Replacements in an antibody Fv against a STAS domain-containing protein, and their predicted effect on binding

The target is a STAS domain-containing protein from Gammaproteobacteria, and the sequence shown may be only one domain of it.

Target sequence: MFGNEWMTTHMAESITYQLEKFSDISKAESLHEKLESYLNDGVNVSIDASQVERIDTSAMQILLSLFATMEKQHMQYSISNPSEPFVKAASLLGVSEFLKLQH

Starting antibody Fv, VH then VL: VH: EVQLVESGGGLVQPGGSLRLSCAASGFDVEYNPIHWVRQAPGKGLEWIGEIDENFGLTNVHEKFKDRFTISVDKAKNSAYLQMNSLRAEDTAVYYCTRWIRYQDNGQLTVVWGQGTLVTVSS VL: DIQLTQSPSSLSASVGDRVTITCRASESVKRGKRNKLQWYQQKPGKAPKLLIYAASKLASGVPSRFSGSGSGTDFTLTISSLQPEDFATYYCQQSKYGVTFGQGTKLEIK

Co-folded model of the target and the binder:
Amino acid sequence: MFGNEWMTTHMAESITYQLEKFSDISKAESLHEKLESYLNDGVNVSIDASQVERIDTSAMQILLSLFATMEKQHMQYSISNPSEPFVKAASLLGVSEFLKLQH
Amino acid sequence: EVQLVESGGGLVQPGGSLRLSCAASGFDVEYNPIHWVRQAPGKGLEWIGEIDENFGLTNVHEKFKDRFTISVDKAKNSAYLQMNSLRAEDTAVYYCTRWIRYQDNGQLTVVWGQGTLVTVSS
Amino acid sequence: DIQLTQSPSSLSASVGDRVTITCRASESVKRGKRNKLQWYQQKPGKAPKLLIYAASKLASGVPSRFSGSGSGTDFTLTISSLQPEDFATYYCQQSKYGVTFGQGTKLEIK
């Protein structure tokens, strides 16, 4: 069967959101609100983690929750240019593969 | 300075093949989607497809998918449109373009190349 | 595909006139709160230029005499006081599912 699933087009818009150097609980609500607005707009989201020096569990959990929601809605997400501290934090939490950090 | 430059257009016979190039400067094609759009002489704009290397996505409109392929070479910071089994109706100016939304003000920014002419004629 | 139909296909107007061009989509181009609809201007021999995005937001560097309105399936581009440099072809374009363009509206100045 030549399925329509293979012919489904995806969104033409994307955005890069740059994480701050220190991503902690005090910035977690702003991050959540901003990323949720992109989700509502149907925009593919690339998270630029190149400047991250420290990211705590709360900020990481917001990213995981957002990406899980995007996955359910068949939206595209990625982490780009992850810094060594970001990769280490994701590894310690066991979420590197879910965040697609091997690219 | 953000810039796109198409090349590789020219005269080709029906049934032939041609590869168009889209060289980017001022940004990385790895992190920015590239679209191909064509325009037949005196006609409107027609979307061909897109590639978004950052998400590993390639999407070519069903009309072209059996003859046209879109790819990226990260090392050359370029995108390509491979066109096979060309027909007279494929005669057009071919553009590459980048569409991106900025996080700080939500502004959509669109950059177009100058276009390259493909003529399919006996 | 979401089909976009522009009206009129062409028109003639004088400098200083108010011009409106409509674009009707075969289905809603709204996602969340955002209308995924753009307007482009194209002059002969040139690549298209973005005028309006998200149905009503003015692109950088575009004169304020250009405006967009509408939601869902029906959209309008307005030029409030036509200038000689506005002689061009105008396209609407949707980006909700894939990309499609309207057939274009050629604006000629008398």

All structures and outcomes described here were computed by a structure prediction model, and none has been checked by experiment. Residues are numbered sequentially along each chain.

The first variant was built on the starting design, which served as the first reference, and carried two replacements in CDR-H2 of VH: Phe55 to Ala and Asn59 to Lys. It is predicted to be strongly deleterious, so the reference stayed as it was. Phe55 had rested against target residues Asn44, Val45, Ser46, Gln76, Tyr77 and Ser78, while Asn59 had touched the target's Thr9 and His10. The variant's placement on the target was too uncertain to show what replaced those contacts. Alanine is much smaller than phenylalanine and probably could not fill the same space, but the share owed to Lys59 is unknown.

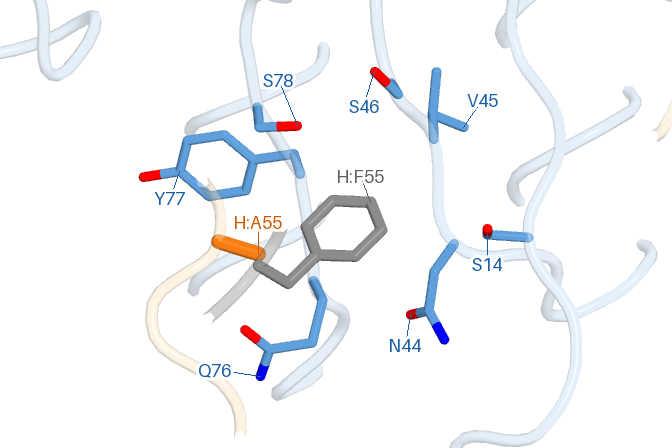
VH Phe55 to Ala, with the old side chain in gray, the new one in orange, and target residues Ser14, Asn44, Val45, Ser46, Gln76, Tyr77 and Ser78 in blue. Only one of the repeated predictions is pictured each time, with dashes for its possible hydrogen bonds; the text counts only contacts that most of the models share.

The next variant again altered CDR-H2, with VH Asp52 to Leu and VH Phe55 to Leu. It is expected to be a weaker binder, and neither replacement was kept. In the reference, Asp52 only grazed the target's Ser14, whereas Phe55 had the broad set of contacts already described. No reliable position was predicted for either leucine. Leucine is greasy but lacks an aromatic ring, which may matter beside Tyr77 and its neighbors; the loss of Asp52 could also have contributed.

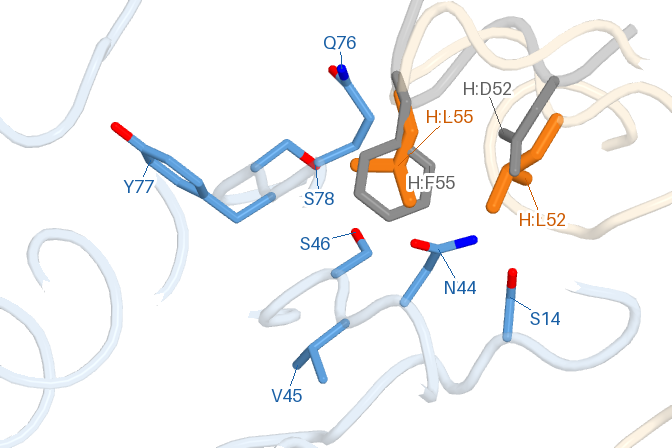
VH Asp52 to Leu and Phe55 to Leu, shown with target residues Ser14, Asn44, Val45, Ser46, Gln76, Tyr77 and Ser78.

Another variant paired VH Pro33 to Leu, in CDR-H1, with VH Ile100 to Pro, in CDR-H3. Predicted binding is far weaker, and the reference was unchanged. Both original residues made only slight contact with the target's Ser14, and the variant could not be placed with confidence. So small a pair of contacts does not explain so large a loss, and the two replacements cannot be separated.

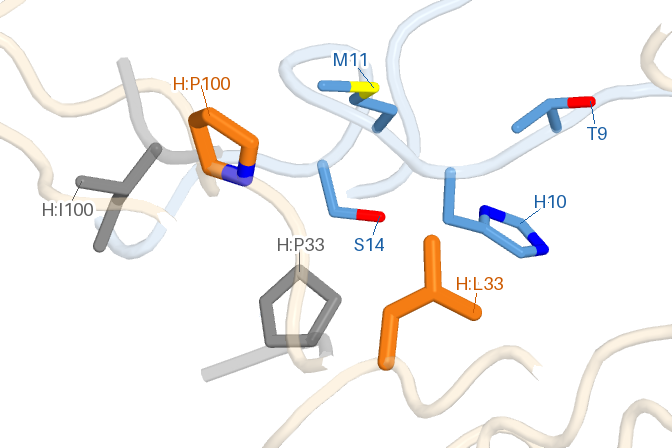
VH Pro33 to Leu and Ile100 to Pro, shown with target residues Thr9, His10, Met11 and Ser14.

VH Phe55 to Tyr was then combined with VL Arg31 to Pro, in CDR-L1. This pair is predicted to be neutral, and the reference was retained. Tyr55 still lay against the target's Gln76, Tyr77 and Ser78, and its side chain hydrogen-bonded to Ser78 and to the backbone of Val45. Pro31 lost the contacts that Arg31 had made with the target's Met11, Asp41 and Gly42. Elsewhere, VH Asn59 let go of His10 and VH Arg101 lost a backbone hydrogen bond with Ser14, while VH Trp99 gained contact with Glu13. Tyrosine keeps the aromatic ring, which probably helped it stand in for phenylalanine.

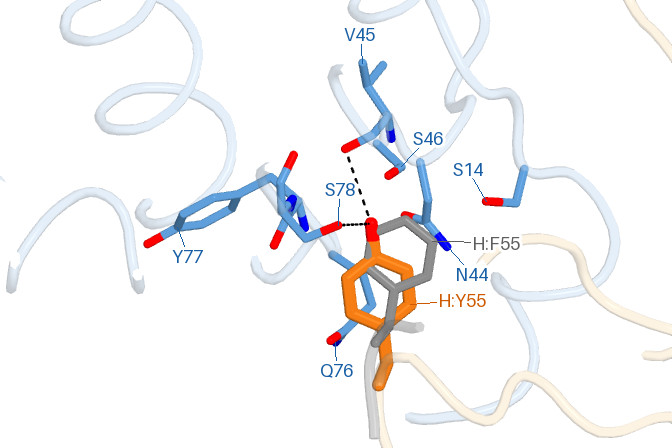
VH Phe55 to Tyr, shown with target residues Ser14, Asn44, Val45, Ser46, Gln76, Tyr77 and Ser78.

Two asparagines of CDR-H2 were replaced next: VH Asn54 to Tyr and VH Asn59 to Ser. The variant is predicted to be strongly deleterious and was set aside. Asn54 had hydrogen-bonded to the target's Ser46 and Ser78, and Asn59 had rested against Thr9 and His10. The new contacts could not be read, because the predicted placement was unreliable. Tyrosine is far bulkier than asparagine and may not have fitted beside those serines, though Ser59 could share the blame.

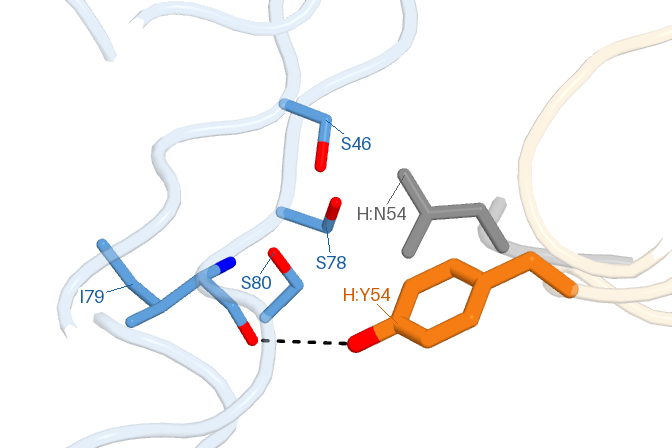
VH Asn54 to Tyr, shown with target residues Ser46, Ser78, Ile79 and Ser80.

In the following variant, VH Phe55 became Val and VL Lys96, in CDR-L3, became Leu. It is expected to be a weaker binder, and the reference held. Lys96 had no lasting contact with the target, so the known loss lies at position 55, where phenylalanine had spanned Asn44 to Ser46 and Gln76 to Ser78. Valine is smaller and not aromatic, which probably left part of that surface uncovered. The binding position was again uncertain, so an effect of Leu96 cannot be excluded.

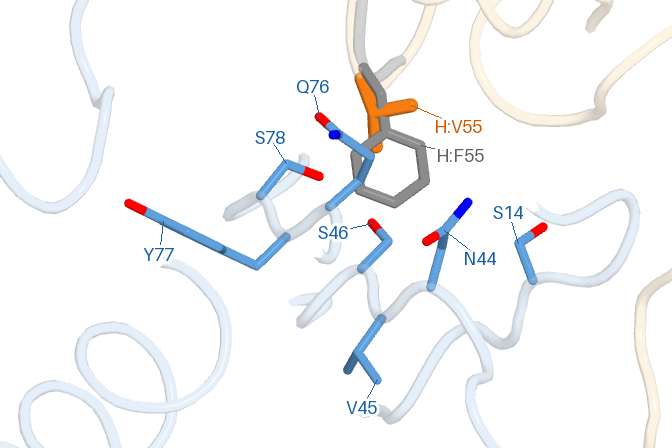
VH Phe55 to Val, with the variant laid onto the earlier design's pose and target residues Ser14, Asn44, Val45, Ser46, Gln76, Tyr77 and Ser78.

VH Gly106 to Asn, in CDR-H3, was tested alongside VL Lys96 to Val. The pair is predicted to be beneficial, and both replacements entered the new reference. Gly106 had made no steady contact. Asn106 lay against the target's Tyr38, and its side chain hydrogen-bonded to Asp41 and to the backbone of Ser37. Val96 only grazed His10. The binder also shifted on the target: VH Asp104 formed a salt bridge with Lys34 and VH Asp52 a hydrogen bond with Ser14, while VH Tyr31 lost Ser80 and VH Asn59 lost His10. The polar side chain of Asn106 plausibly helped, although the pair was not separated.

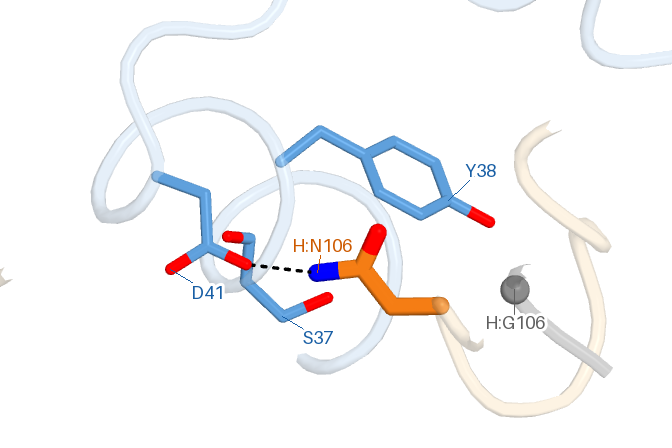
VH Gly106 to Asn, shown with target residues Ser37, Tyr38 and Asp41.

On this new reference, VH Phe55 to Asn was joined by VL Val99 to Phe, in CDR-L3. Predicted binding is weaker, and neither replacement was carried forward. Phe55 had been resting against the target's Asn44, Val45, Ser46, Gln76 and Tyr77; Asn55 held none of them. Position 99 had no steady target contact before or after. The binder shifted again, costing the hydrogen bond from VH Asp52 to Ser14 and the salt bridge from VL Lys36 to Glu13. Asparagine is small and polar, and probably a poor substitute for an aromatic ring here.

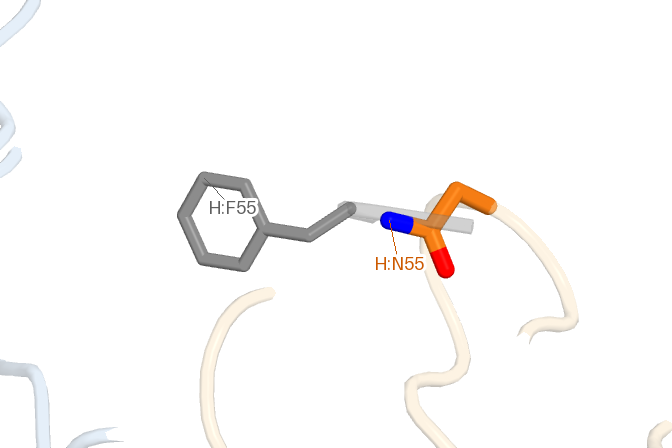
VH Phe55 to Asn, with the old binder laid onto the new pose and no target residue close enough to be drawn.

The same VH position was changed once more, Phe55 to Thr, together with VH Gln103 to Gly in CDR-H3. The result is predicted to be strongly deleterious, and the reference did not change. Besides the Phe55 contacts, this put at risk those of Gln103, which lay against the target's Tyr17, hydrogen-bonded through its side chain to the backbone of Gln18, and through its own backbone to Tyr38. Glycine has no side chain with which to keep the first two. No dependable placement was predicted, so the damage cannot be divided between the positions.

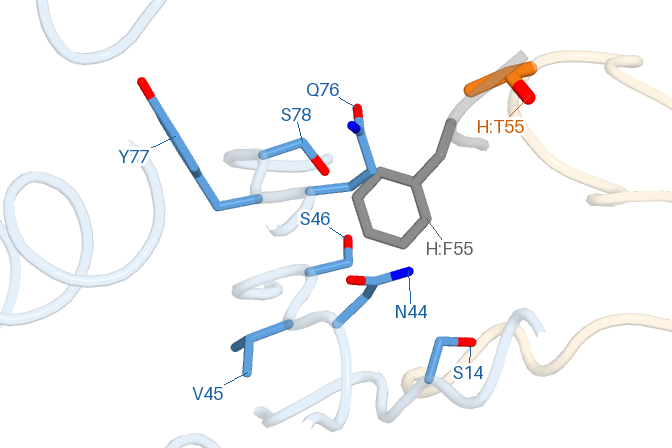
VH Phe55 to Thr, with the variant laid onto the earlier design's pose and target residues Ser14, Asn44, Val45, Ser46, Gln76, Tyr77 and Ser78.

VH Phe55 to Tyr returned, this time with VH Asp104 to Met in CDR-H3. The variant is expected to be a far weaker binder, and the reference was kept. Asp104 had formed a salt bridge with the target's Lys34, which uncharged methionine cannot do. Since Tyr55 had been neutral with a different partner on the earlier reference, the lost charge pair is a plausible cause, but not a proven one. The predicted placement was too unsure to reveal the new contacts.

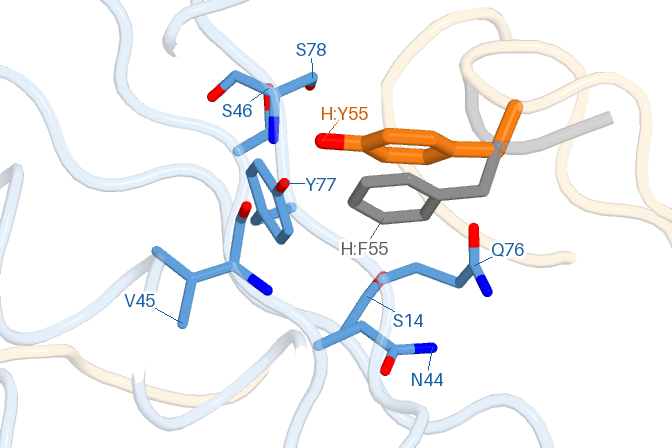
VH Phe55 to Tyr, with the variant laid onto the earlier design's pose and target residues Ser14, Asn44, Val45, Ser46, Gln76, Tyr77 and Ser78.

VH Tyr31 to Leu, in CDR-H1, was then paired with VH Asn54 to Arg. This is predicted to be neutral, so the reference remained in place. Tyr31 had brushed the target's Thr16, and Leu31 brushed Ser80 and Asn81 instead. Arg54 hydrogen-bonded to Ser14 and Thr16 and lay against Ser46, where Asn54 had touched only Ser46 and Ser78, and lightly. Against those gains, VH Asp52 lost its hydrogen bond to Ser14 and VH Trp99 its contact with Glu13. The gains and losses may roughly have cancelled.

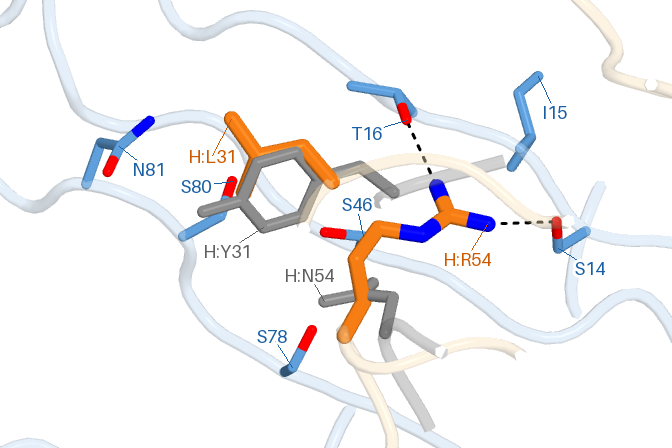
VH Tyr31 to Leu and Asn54 to Arg, shown with target residues Ser14, Ile15, Thr16, Ser46, Ser78, Ser80 and Asn81.

Next, VH Tyr31 to Leu was combined with VL Arg31 to Gly. Predicted binding is stronger, and both replacements joined the reference. Leu31 grazed the target's Thr16 just as Tyr31 had. VL Arg31 had hydrogen-bonded to His10, whereas Gly31 made only light contact with Asn40, Asp41 and Gly42. In return, VH Asn59 hydrogen-bonded to His10, and VL Lys33 came to rest on Asn40, with a hydrogen bond between their backbones. The much smaller glycine may have made room for these neighbors.

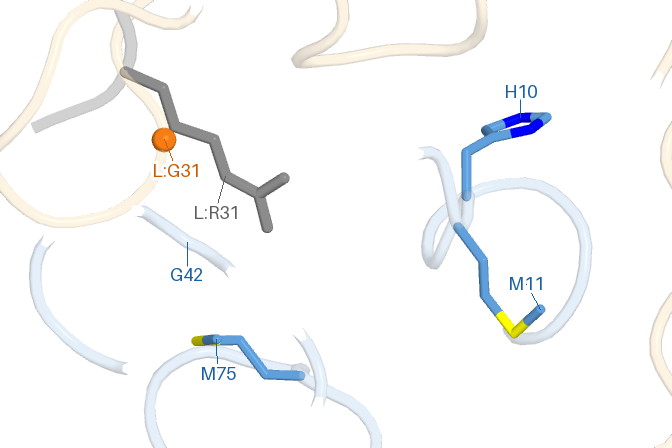
VL Arg31 to Gly, shown with target residues His10, Met11, Gly42 and Met75.

Two positions were then returned to their starting residues: VH Asn106 to Gly and VL Gly31 to Arg. The variant is predicted to be strongly deleterious, and the reference was unaltered. Asn106 had hydrogen-bonded to the target's Ser37 and Asp41 and lain against Tyr38; Gly106 had no steady contact. Arg31 gained only Met11. The binder shifted, and VH His35 lost a hydrogen bond to the backbone of Ala12. Losing the polar side chain at 106 probably hurt, but the arginine may have too.

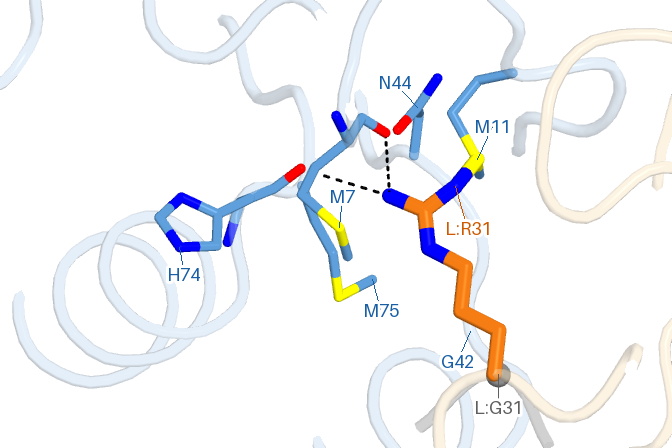
VL Gly31 to Arg, shown with target residues Met7, Met11, Gly42, Asn44, His74 and Met75.

VH Pro33 to His and VH Gln103 to Thr came next. Together they are expected to give a far weaker binder, and the reference stood. His33 actually gained contacts, lying against the target's Ala12 and Glu13 and hydrogen-bonding to Ser14. Thr103 still touched Tyr17 and added Ile15, but the hydrogen bonds to Gln18 and Tyr38 were gone. Threonine is shorter than glutamine and probably could not reach as far, although His33 may also have done harm.

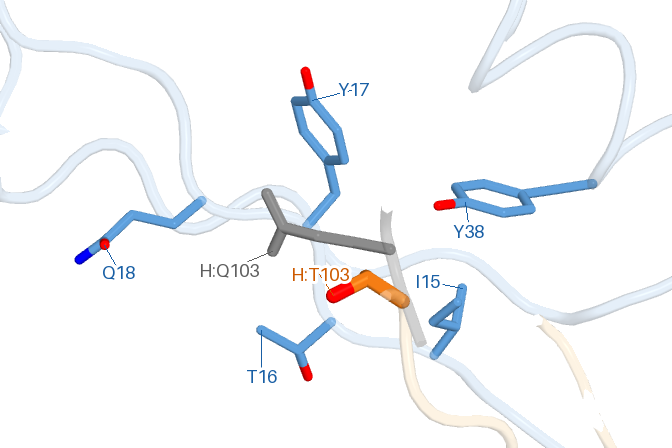
VH Gln103 to Thr, shown with target residues Ile15, Thr16, Tyr17, Gln18 and Tyr38.

Another pair joined VH Arg101 to Gln, in CDR-H3, with VL Gly31 to Ala. It is predicted to be strongly deleterious and was not adopted. Arg101 had formed salt bridges with the target's Glu13 and Asp41 and rested against Ile15 and Val43; Gln101 kept only Ile15. Ala31 made the same sort of light contact as Gly31. Glutamine carries no charge, so the loss of both salt bridges is the likeliest reason, with some doubt left by the second replacement.

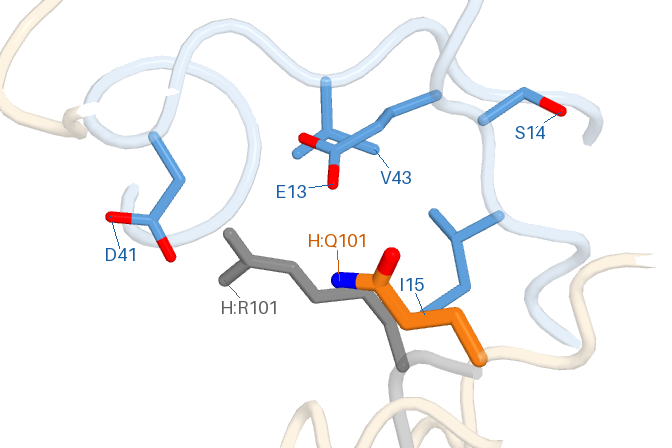
VH Arg101 to Gln, shown with target residues Glu13, Ser14, Ile15, Asp41 and Val43.

In VL, Arg34 to Asp, in CDR-L1, was tried with Ser95 to Phe, in CDR-L3. Predicted binding is weaker, and the reference stayed. Arg34 had formed a salt bridge with the target's Asp41 and a backbone hydrogen bond with Asn40. Asp34 instead set one negative charge near another, which probably repelled. Phe95 rested against Glu13, where Ser95 had only brushed it and Ala12, so its effect is unclear.

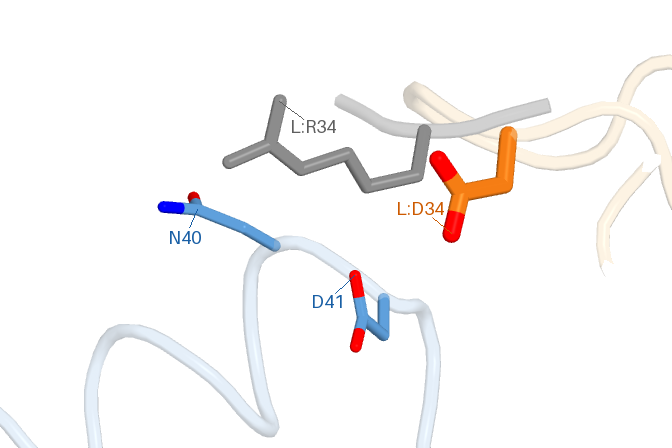
VL Arg34 to Asp, shown with target residues Asn40 and Asp41.

VH Asp52 to Arg was combined with VH Trp99 to Phe, in CDR-H3. The variant is predicted to be beneficial, and both replacements were carried forward. Asp52 had a single hydrogen bond, to the target's Ser14. The side chain of Arg52 hydrogen-bonded to Gln76 and to the backbones of Thr8 and Met11. Phe99 kept Trp99's contact with Glu13. VH Asn59 lost its hydrogen bond to His10, while VL Ser95 gained a backbone one with Ala12. The longer arginine probably reached more partners, though the gain was not isolated from Phe99.

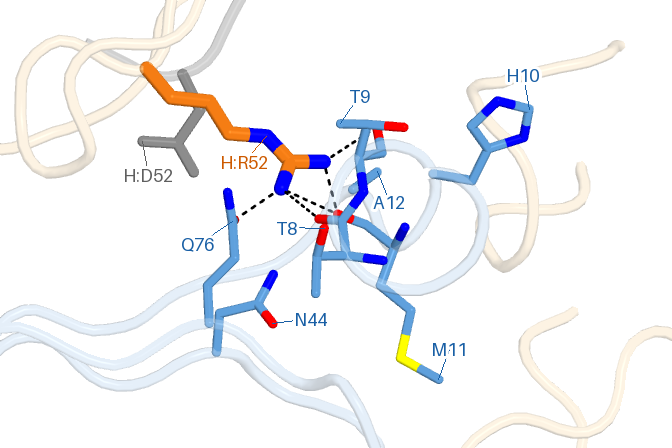
VH Asp52 to Arg, shown with target residues Thr8, Thr9, His10, Met11, Ala12, Asn44 and Gln76.

That variant was the best overall, and is predicted to bind far more strongly than the starting design. It differs by VH Tyr31 to Leu, Asp52 to Arg, Trp99 to Phe and Gly106 to Asn, and by VL Arg31 to Gly and Lys96 to Val.

Best design, VH then VL: VH: EVQLVESGGGLVQPGGSLRLSCAASGFDVELNPIHWVRQAPGKGLEWIGEIRENFGLTNVHEKFKDRFTISVDKAKNSAYLQMNSLRAEDTAVYYCTRFIRYQDNNQLTVVWGQGTLVTVSS VL: DIQLTQSPSSLSASVGDRVTITCRASESVKGGKRNKLQWYQQKPGKAPKLLIYAASKLASGVPSRFSGSGSGTDFTLTISSLQPEDFATYYCQQSVYGVTFGQGTKLEIK

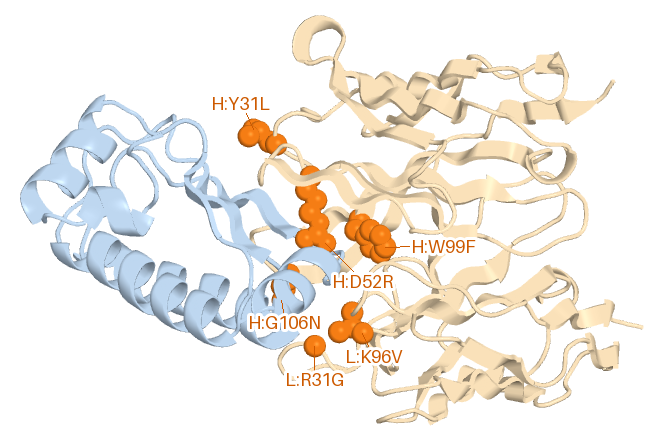
The whole final complex, with the target in pale blue, the binder in pale orange, and the side chains that differ from the start as orange spheres.

Taken together, the predictions favor an aromatic side chain at VH 55, against the target's Asn44 to Ser46 and Gln76 to Ser78. Alanine, leucine, valine, asparagine and threonine all appeared in weaker variants, each with a partner, while tyrosine was neutral once and part of a strongly deleterious pair once. They also favor charges that answer the target's own. Arginine at VH 101 and positive residues at VL 34, 36 and 57 face the acidic Glu13 or Asp41, and aspartate at VH 104 faces Lys34. Removing or reversing such a charge went with weaker predicted binding wherever it was tried.

Polar side chains are favored at VH 103, where glutamine serves Gln18, and at VH 106, where asparagine serves Ser37 and Asp41. Arginine at VH 52 looks useful for reaching Gln76 and nearby backbone. Glycine is the best-supported choice at VL 31, and leucine is acceptable at VH 31. In CDR-L3, the final model relies largely on backbone hydrogen bonds to His10, Met11 and Ala12, with VL Tyr97 resting on Trp6 and His10.

The predictions advise against small or non-aromatic residues at VH 55, shortening VH Gln103, and placing a negative charge near Asp41. Changes at VH 33 and VH 59 deserve caution, since every variant that included one was strongly deleterious, but none tested either position alone. The same doubt covers most of these lessons, because the replacements were always made in pairs; single replacements would be the clearest way to settle them.